Notebook: fitting a small helical binder to a mixed greasy and charged site on a VapC toxin

The target is a type II toxin-antitoxin system VapC family toxin from Cyanophyceae; VapC toxins are typically RNA-cutting enzymes. Its chain, possibly one domain of the full protein, is given here.

Target: MSSILLDTHAFIWMAEDDSKLPLSVKSQIESTENVFVSIVSFWEIALKSQKERVFLEIDFNEIEARFALTRFKLLDISIQDTIRVYNLPFYLKEHRDPFDRLLISQAINRSLPLASCDKAFDAYPIEKVWA

The chemical problem is a surface of two characters. Greasy residues (Phe11, Ile12, Met14, Ile45, Phe55, Leu56, Ile63, Leu69, Phe72) lie among charged ones (Glu16, Glu30, Lys48, Glu52, Glu62, Arg66, Arg71). A binder must cover the first group without stranding the second. The starting binder is a 78-residue minibinder that lays its first helix across the site, with helices 2 and 3 adding contacts at the edges.

Starting binder: MSLSAFRLALAILREIFVAIRLWREAGGDGPAGRRRFKRDYRRELARIDREFRSAAREHPELYAEFRRAIEESRRRVQ

Modelled complex:
Amino acid sequence: MSSILLDTHAFIWMAEDDSKLPLSVKSQIESTENVFVSIVSFWEIALKSQKERVFLEIDFNEIEARFALTRFKLLDISIQDTIRVYNLPFYLKEHRDPFDRLLISQAINRSLPLASCDKAFDAYPIEKVWA
Amino acid sequence: MSLSAFRLALAILREIFVAIRLWREAGGDGPAGRRRFKRDYRRELARIDREFRSAAREHPELYAEFRRAIEESRRRVQ
């Protein structure tokens, strides 16, 4: 059973059909049976978009209903994920982002390939997928 | 779910992410920023709507179902 986890940027770019997502990666996502998006990505998007809410015509509250129409699967956080975060080394300064650390931990714990262009993730024992 | 149905669902989700991105690009909540956002978002919505209607011809029942799901979500949040 083929599976892939999207990082937050890959998820957004896939939804927007943004050219920053390489065509090879888009094709792989479209052909993969189980495409996961982490609850961590929704948390990151919510926190980083909070001040924009009052001025948007489209209410962020609709995101669950819209996501549910897709075939994406939601990946929750487990206690084991938090234990992994606790033990995850800091190899670089950019490895301090708590959203990234949780995504990496989820990918490690589930042996999921991770779609991401972030080279900082190369230090960790994950299969990174990018052009 | 078929690839065309999946792409249809992504177009609906895209409306939220495009709005967030365009609002950030417009540079805040002043009158000029609001005008830039409204102009750019209206243009993008029209583009998304054309893509959605084109794909919906392959799945007319999903078009109605997707629109109803969004309306129900709005009522739950209200």

No laboratory test stands behind any effect on binding stated here: structures and outcomes alike come from a structure prediction model. Every substitution is in the binder. Each candidate is built from the incumbent, the best design so far, and replaces it only if predicted to be better.

1. The first candidate carries Leu10Ile + Leu13His + Arg14Glu, all in helix 1. In the incumbent, Leu10 packs against target Met14 and Phe72, Leu13 against Phe11, Ala15 and Arg66, and Arg14 against Ala15 and Glu16. The combination is predicted to be strongly deleterious, and the incumbent stays. The model no longer places the binder reliably, so no new contacts can be read. One plausible contributor is Arg14Glu, which sets a negative charge near target Glu16, but the three changes cannot be separated.

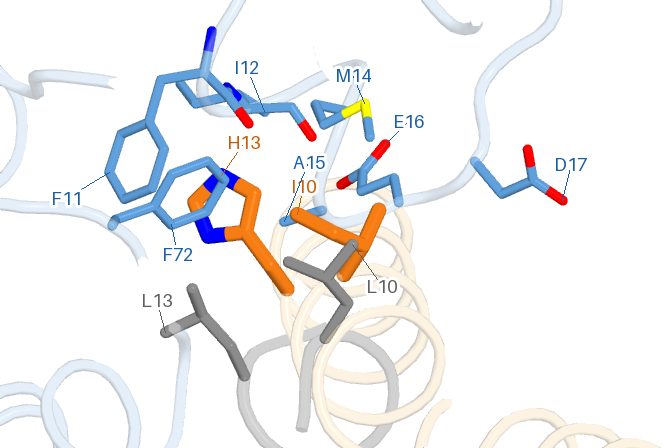
Leu10Ile and Leu13His laid onto the earlier design's pose, with the old side chains gray, the new ones orange and target residues including Phe11, Met14 and Phe72 blue. Throughout, dashed lines are the polar contacts of just the one model drawn; the text follows the consensus of the predictions, so the two can differ.

2. Ile20Ser changes a helix 1 residue that packs on target Ser49. In silico the substitution is neutral, and the incumbent is kept. Ser20 hydrogen-bonds to target Ser49 and Glu52, while the binder's Arg24 loses its salt bridge with that same Glu52. The new polar contacts may simply offset the lost charge pairing.

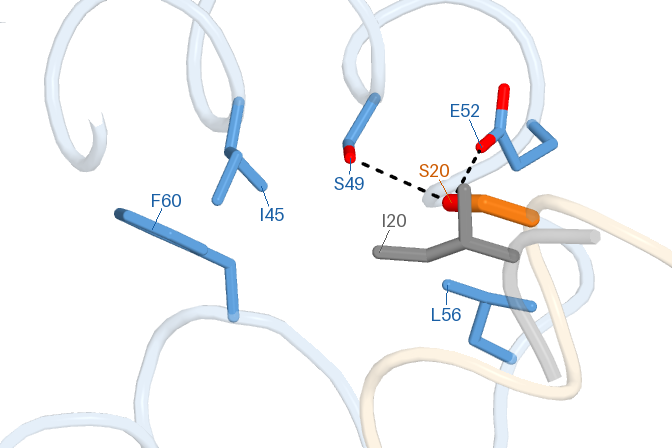
Ile20Ser beside target Ser49 and Glu52.

3. This candidate combines Phe6Asp + Arg24Gln + Ser73Tyr. Phe6 packs on target Thr70, Arg71 and Phe72; Arg24 bonds to Ser49 and the backbone of Lys48 and forms a salt bridge with Glu52; Ser73, in helix 3, only grazes the target. The modelled interface deteriorates, and the incumbent holds. Asp6 gains a salt bridge with target Arg71, and Tyr73 packs on Asn61, Glu62 and Ala65 and bonds to the backbone of Asn61. Gln24, however, keeps only a marginal contact with Lys48. Gln24 has no charge to pair with Glu52, which may contribute to the loss, though the trial does not isolate it.

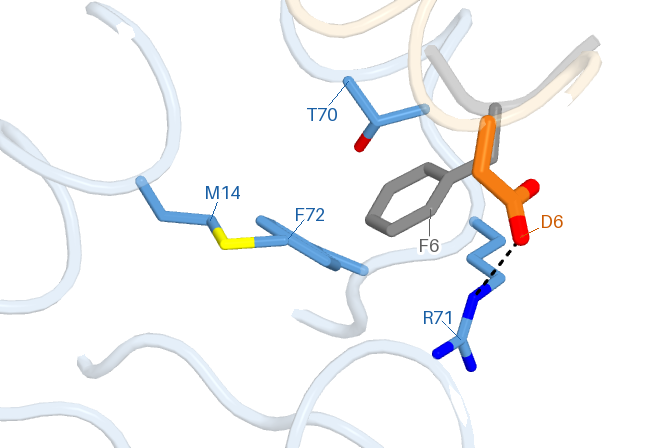
Phe6Asp near target Met14, Thr70, Arg71 and Phe72.

4. Phe6Gln + Phe17Arg + Arg24Trp alters three helix 1 positions. Phe6 and Arg24 have the roles just described, and Phe17 packs into a group formed by target Phe11, Ile12, Ala15, Glu16, Ile45 and Ile63. The candidate underperforms in silico by a wide margin, leaving the incumbent in place. Its predicted placement is too uncertain to interpret. Putting a charged arginine among mostly greasy neighbors is a likely problem, but the other two substitutions may share the blame.

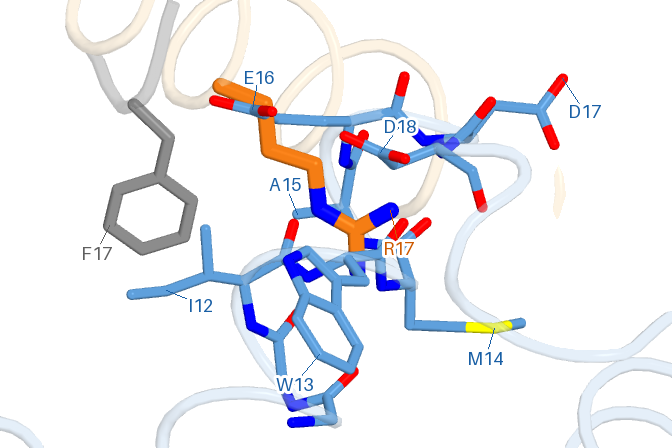
Phe17Arg laid onto the earlier design's pose, near target Phe11, Ile12, Ala15 and Glu16.

5. Next comes Phe17Tyr + Ala19Tyr + Phe66Leu. Phe17 sits in the greasy group described above, Ala19 makes only slight contact with target Leu56, and Phe66, in helix 3, packs on Leu69. A large predicted loss follows, and the incumbent remains. Once more the model offers no dependable pose. Tyr17 would bring a polar hydroxyl to a mostly greasy area, and Tyr19 is far bulkier than alanine; either could matter, and the trial cannot say which does.

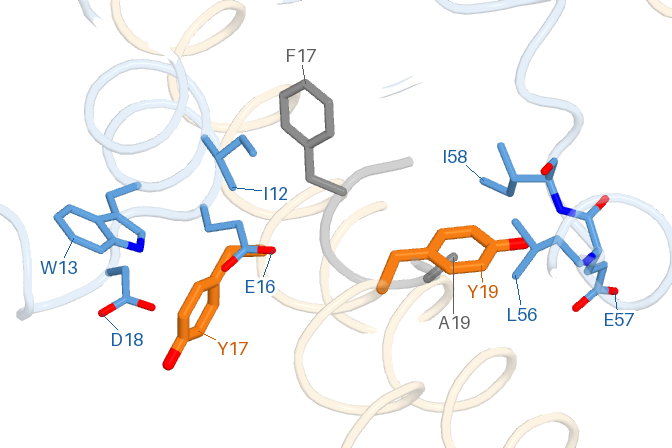
Phe17Tyr and Ala19Tyr laid onto the earlier design's pose, with target Ile12, Glu16 and Leu56 among the residues drawn.

6. Phe6Met stands alone, so position 6 can be judged directly. The phenylalanine packs on target Thr70, Arg71 and Phe72. This substitution is expected to hurt, and the incumbent stays. Met6 reaches target Glu30 and Phe72 but no longer packs on Thr70 or Arg71. Losing the aromatic ring's contact with that loop probably costs more than touching Glu30 returns.

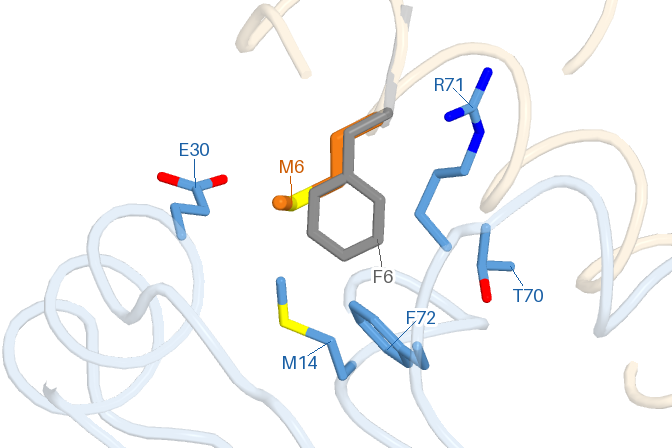
Phe6Met near target Glu30, Thr70, Arg71 and Phe72.

7. Ile16Thr changes a central helix 1 residue that packs on target Ile58, Glu62, Ile63 and Arg66. The candidate underperforms the incumbent, which is retained. Thr16 hydrogen-bonds to target Arg66 and packs on Phe60 and Ile63, but its contacts with Ile58 and Glu62 are gone. The inference is that a smaller, more polar side chain gives up greasy contact that one hydrogen bond does not repay.

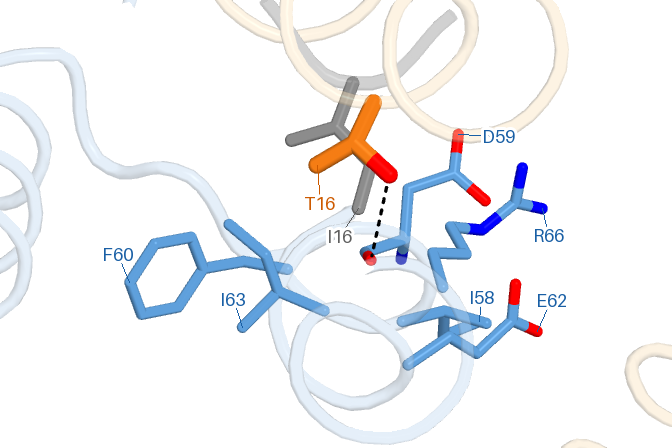
Ile16Thr among target Ile58, Phe60, Glu62, Ile63 and Arg66.

8. Ile70Glu moves to helix 3, where Ile70 packs on target Arg66 and Leu69. The substitution is predicted to be severely deleterious, so the incumbent is unchanged. No trustworthy placement emerges. Glutamate could in principle attract Arg66, but it is a poor match for greasy Leu69 and would also sit near the negative Glu62, which may explain the loss.

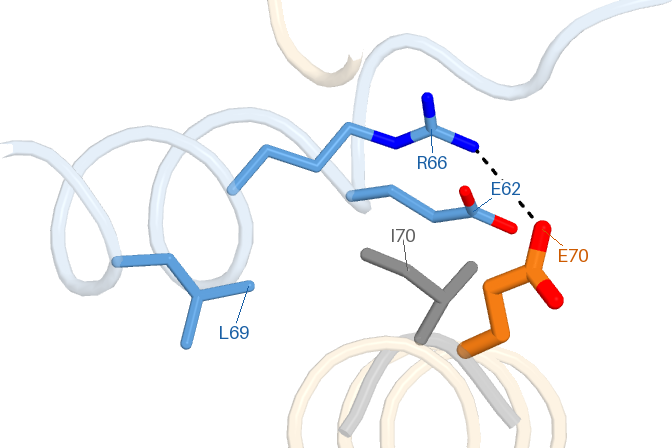
Ile70Glu near target Glu62, Arg66 and Leu69.

9. Ala9Phe enlarges a small helix 1 residue that packs on target Leu69 and Thr70. The predicted loss is large, and the incumbent carries on. The model cannot settle the complex with confidence. Since alanine already touches the target here, the likeliest reading is that there is no room for a bulky ring.

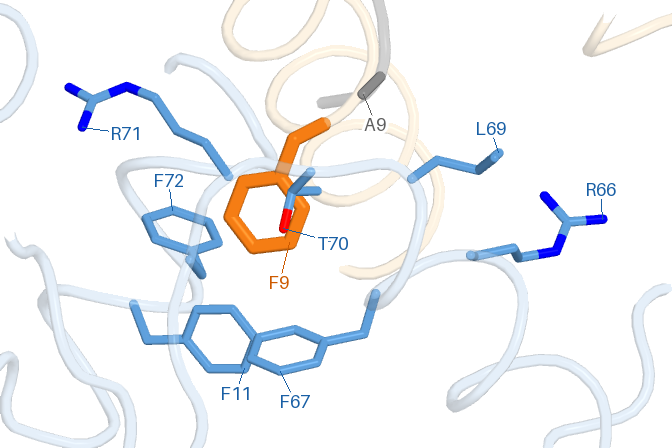
Ala9Phe laid onto the earlier design's pose, near target Arg66, Leu69, Thr70 and Phe72.

10. Phe6Leu returns to the residue that packs on target Thr70, Arg71 and Phe72. This time the change is predicted to be neutral, and the incumbent is kept. Leu6 still packs on Thr70 and Phe72, adds Glu30 and loses Arg71; nearby, the binder's Leu10 gains contact with Ala15. A greasy side chain that keeps hold of both Thr70 and Phe72 seems to be enough here.

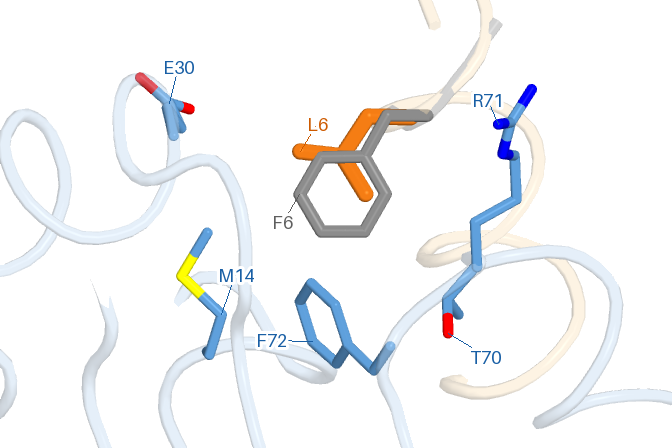
Phe6Leu near target Met14, Glu30, Thr70, Arg71 and Phe72.

11. Leu13Phe tests a larger greasy side chain where Leu13 packs on target Phe11, Ala15 and Arg66. It is expected to hurt badly, and the incumbent survives. The pose is again unreliable. Because the greasy character is preserved, size is the more probable difficulty.

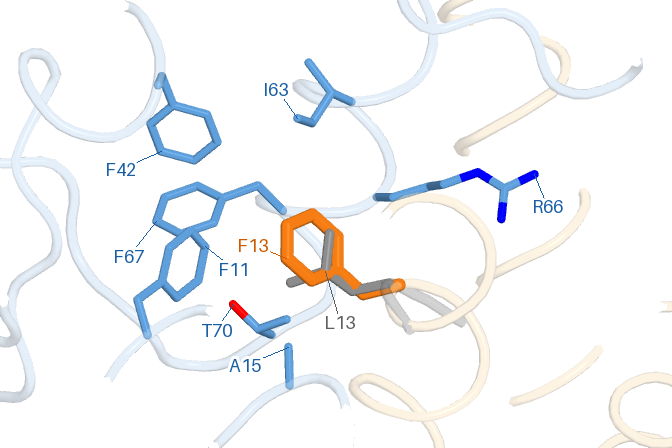
Leu13Phe among target Phe11, Ala15, Arg66 and Phe67.

12. Met1Thr + Arg7Gln + Arg24Ile spans the start and end of the first helix. Met1 packs on target Thr70 and Arg71, Arg7 forms a salt bridge with Glu30, and Arg24 pairs with Glu52 while bonding to Ser49 and the backbone of Lys48. The candidate falls far behind the incumbent, which stays. No contacts can be assigned with confidence. Both arginine changes remove a positive charge that faces a target glutamate, a reasonable suspicion but not a proven cause.

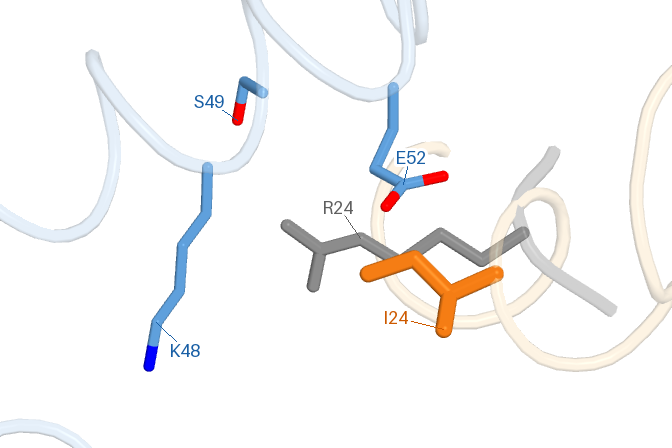
Arg24Ile near target Lys48, Ser49 and Glu52.

13. Ile12Gln + Arg21His + Ala69Trp follows. Ile12 packs on target Arg66 and Leu69, and its backbone hydrogen-bonds to Arg66; Arg21 forms a salt bridge with Glu16; Ala69, in helix 3, lightly touches Ala65 and Leu69. The modelled interface deteriorates sharply, and the incumbent is not displaced. Its arrangement cannot be resolved. The much larger tryptophan may crowd the site, though the weakened charge at position 21 or the polar glutamine could equally contribute.

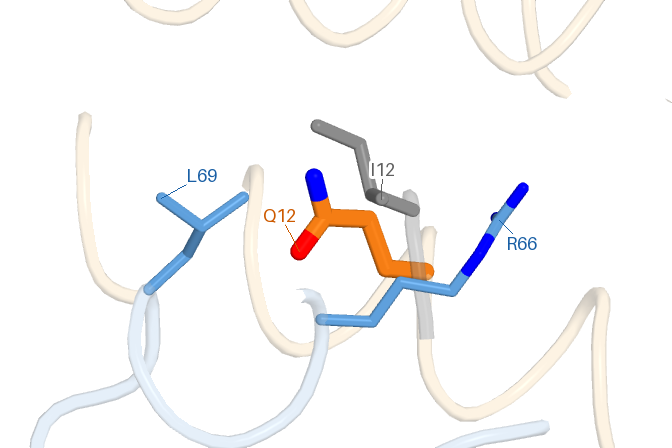
Ile12Gln laid onto the earlier design's pose, near target Arg66 and Leu69.

14. Ile12Leu exchanges one greasy side chain for another of the same size, at the position that packs on target Arg66 and Leu69 and offers a backbone hydrogen bond to Arg66. The candidate outperforms the incumbent in silico and takes its place. The backbone bond persists, yet Leu12 shows no packing on either target residue. The contacts therefore do not explain the predicted gain.

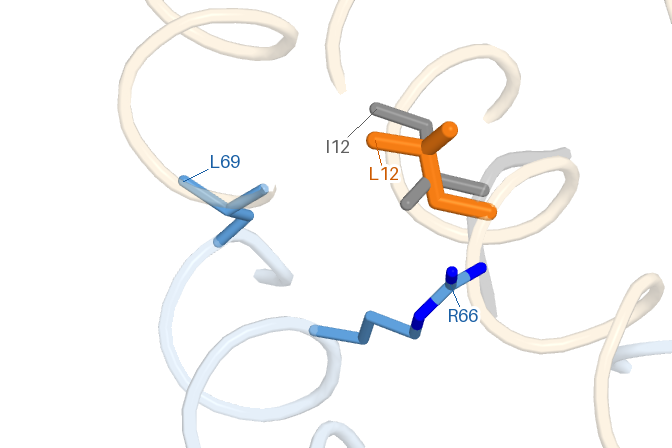
Ile12Leu near target Arg66 and Leu69.

15. Built on the Leu12 design, this candidate adds Arg57Glu + Glu72Lys + Ser73Ala. Arg57, in helix 2, and Glu72, in helix 3, have no steady contact with the target, and Ser73 only brushes Glu62 and Ala65. The predicted gain is large, and the candidate becomes the incumbent. Lys72 now forms a salt bridge with target Glu62, an attractive pairing of opposite charges. Some packing disappears elsewhere, including that of the binder's Phe66 on Leu69, and the share owed to each substitution is unknown.

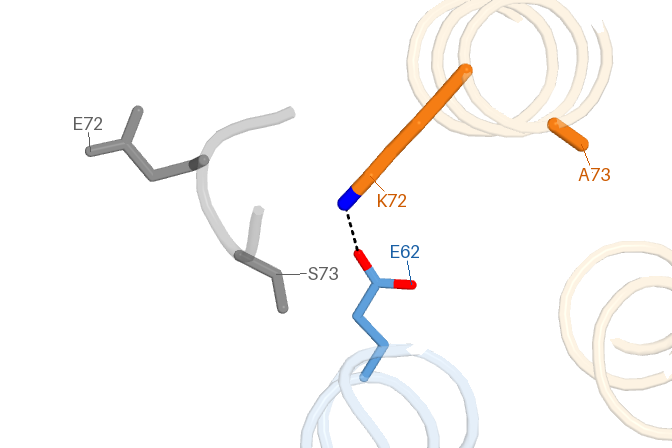
Glu72Lys and Ser73Ala beside target Glu62, with the old binder laid onto the new pose.

16. Phe37Tyr adds a hydroxyl to a helix 2 residue that packs on target Leu56. It is predicted to be deleterious, so the incumbent stays. Tyr37 still packs on Leu56, touches target Glu57 and hydrogen-bonds to that residue's backbone. Meanwhile, the binder's Leu12 loses its packing on Arg66 and Arg14 its bond to the backbone of Glu16. The local gain may be outweighed by these losses in helix 1.

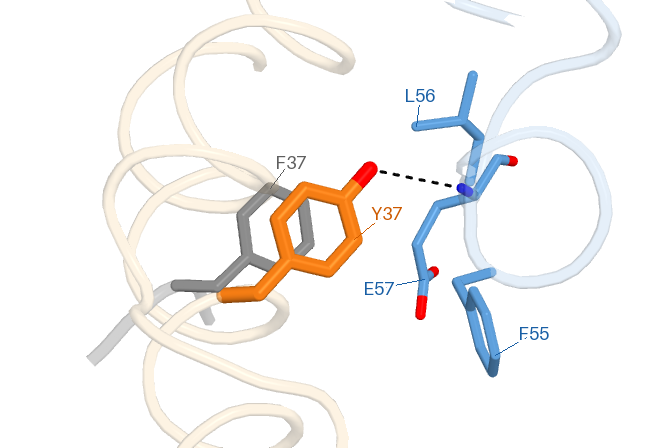
Phe37Tyr near target Phe55, Leu56 and Glu57.

17. Arg7Gly + Ala9Leu + Arg21Pro changes three helix 1 positions. Arg7 forms a salt bridge with target Glu30 despite lying near the like-charged Lys26, Ala9 packs on Leu69 and Thr70, and Arg21 forms a salt bridge with Glu16. The candidate is expected to hurt severely, and the incumbent is retained. No firm pose is found. Proline commonly disrupts a helix, which makes Arg21Pro a strong suspect, but two salt bridges are also removed and Ala9 is enlarged.

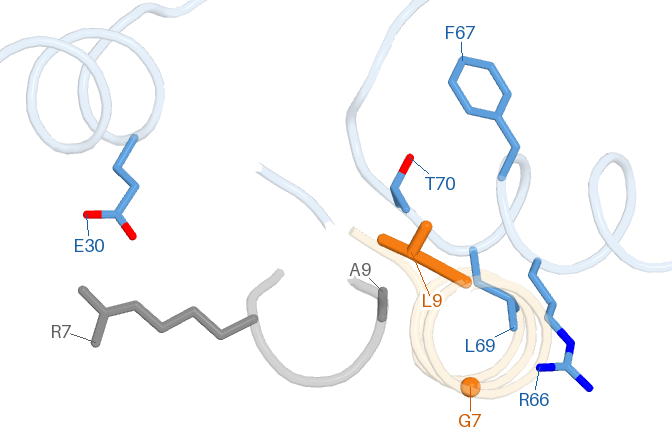
Arg7Gly and Ala9Leu laid onto the earlier design's pose, near target Glu30, Leu69 and Thr70.

The best design overall is the one from candidate 15, with Ile12Leu, Arg57Glu, Glu72Lys and Ser73Ala relative to the start. It is predicted to be far better than the starting binder, with a confidently modelled interface.

Final binder: MSLSAFRLALALLREIFVAIRLWREAGGDGPAGRRRFKRDYRRELARIDREFRSAAEEHPELYAEFRRAIEKARRRVQ

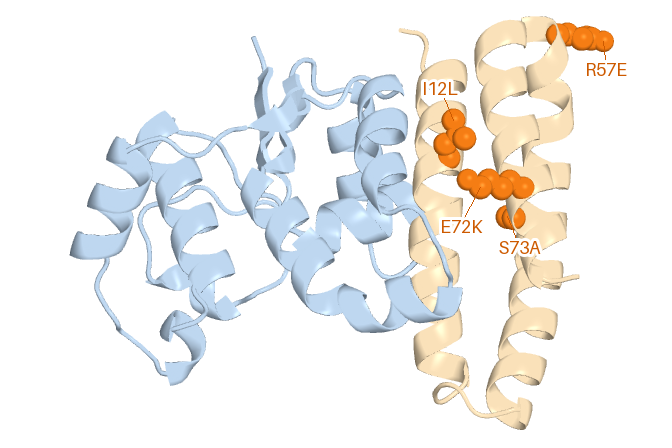
The whole final complex, with the target pale blue, the binder pale orange and the side chains that differ from the start shown as orange spheres.

What this target wants from a binder

The predictions favor a first helix with a greasy face and charged flanks. At position 6, phenylalanine or leucine suits target Thr70 and Phe72, while methionine is predicted to be worse. Position 16 favors isoleucine over threonine against Ile58 and Ile63. Position 13 favors leucine over phenylalanine, and position 9 favors small alanine over phenylalanine, so added bulk is best avoided at both. Position 12 favors leucine over isoleucine, for reasons the contacts leave open.

Phe17 covers the greasy group around target Phe11, Ile12 and Ile45. Arginine and tyrosine there appear only in losing combinations, so keeping phenylalanine is prudent rather than proven. In helix 2, Phe37 is favored over tyrosine against Leu56. In helix 3, glutamate at position 70 is best avoided.

Charge should complement the target: Arg7 faces Glu30, Arg21 faces Glu16, Arg24 faces Glu52 and Lys72 faces Glu62. The arginines were lost only alongside other changes, and Lys72 arrived with two others, so their individual worth remains uncertain. Position 20 is more forgiving, with isoleucine and serine predicted to be equivalent. Overall, the predictions favor preserving close greasy contact first, then placing positive charges opposite the target's glutamates. A new hydrogen bond or salt bridge does not by itself ensure a better predicted interface.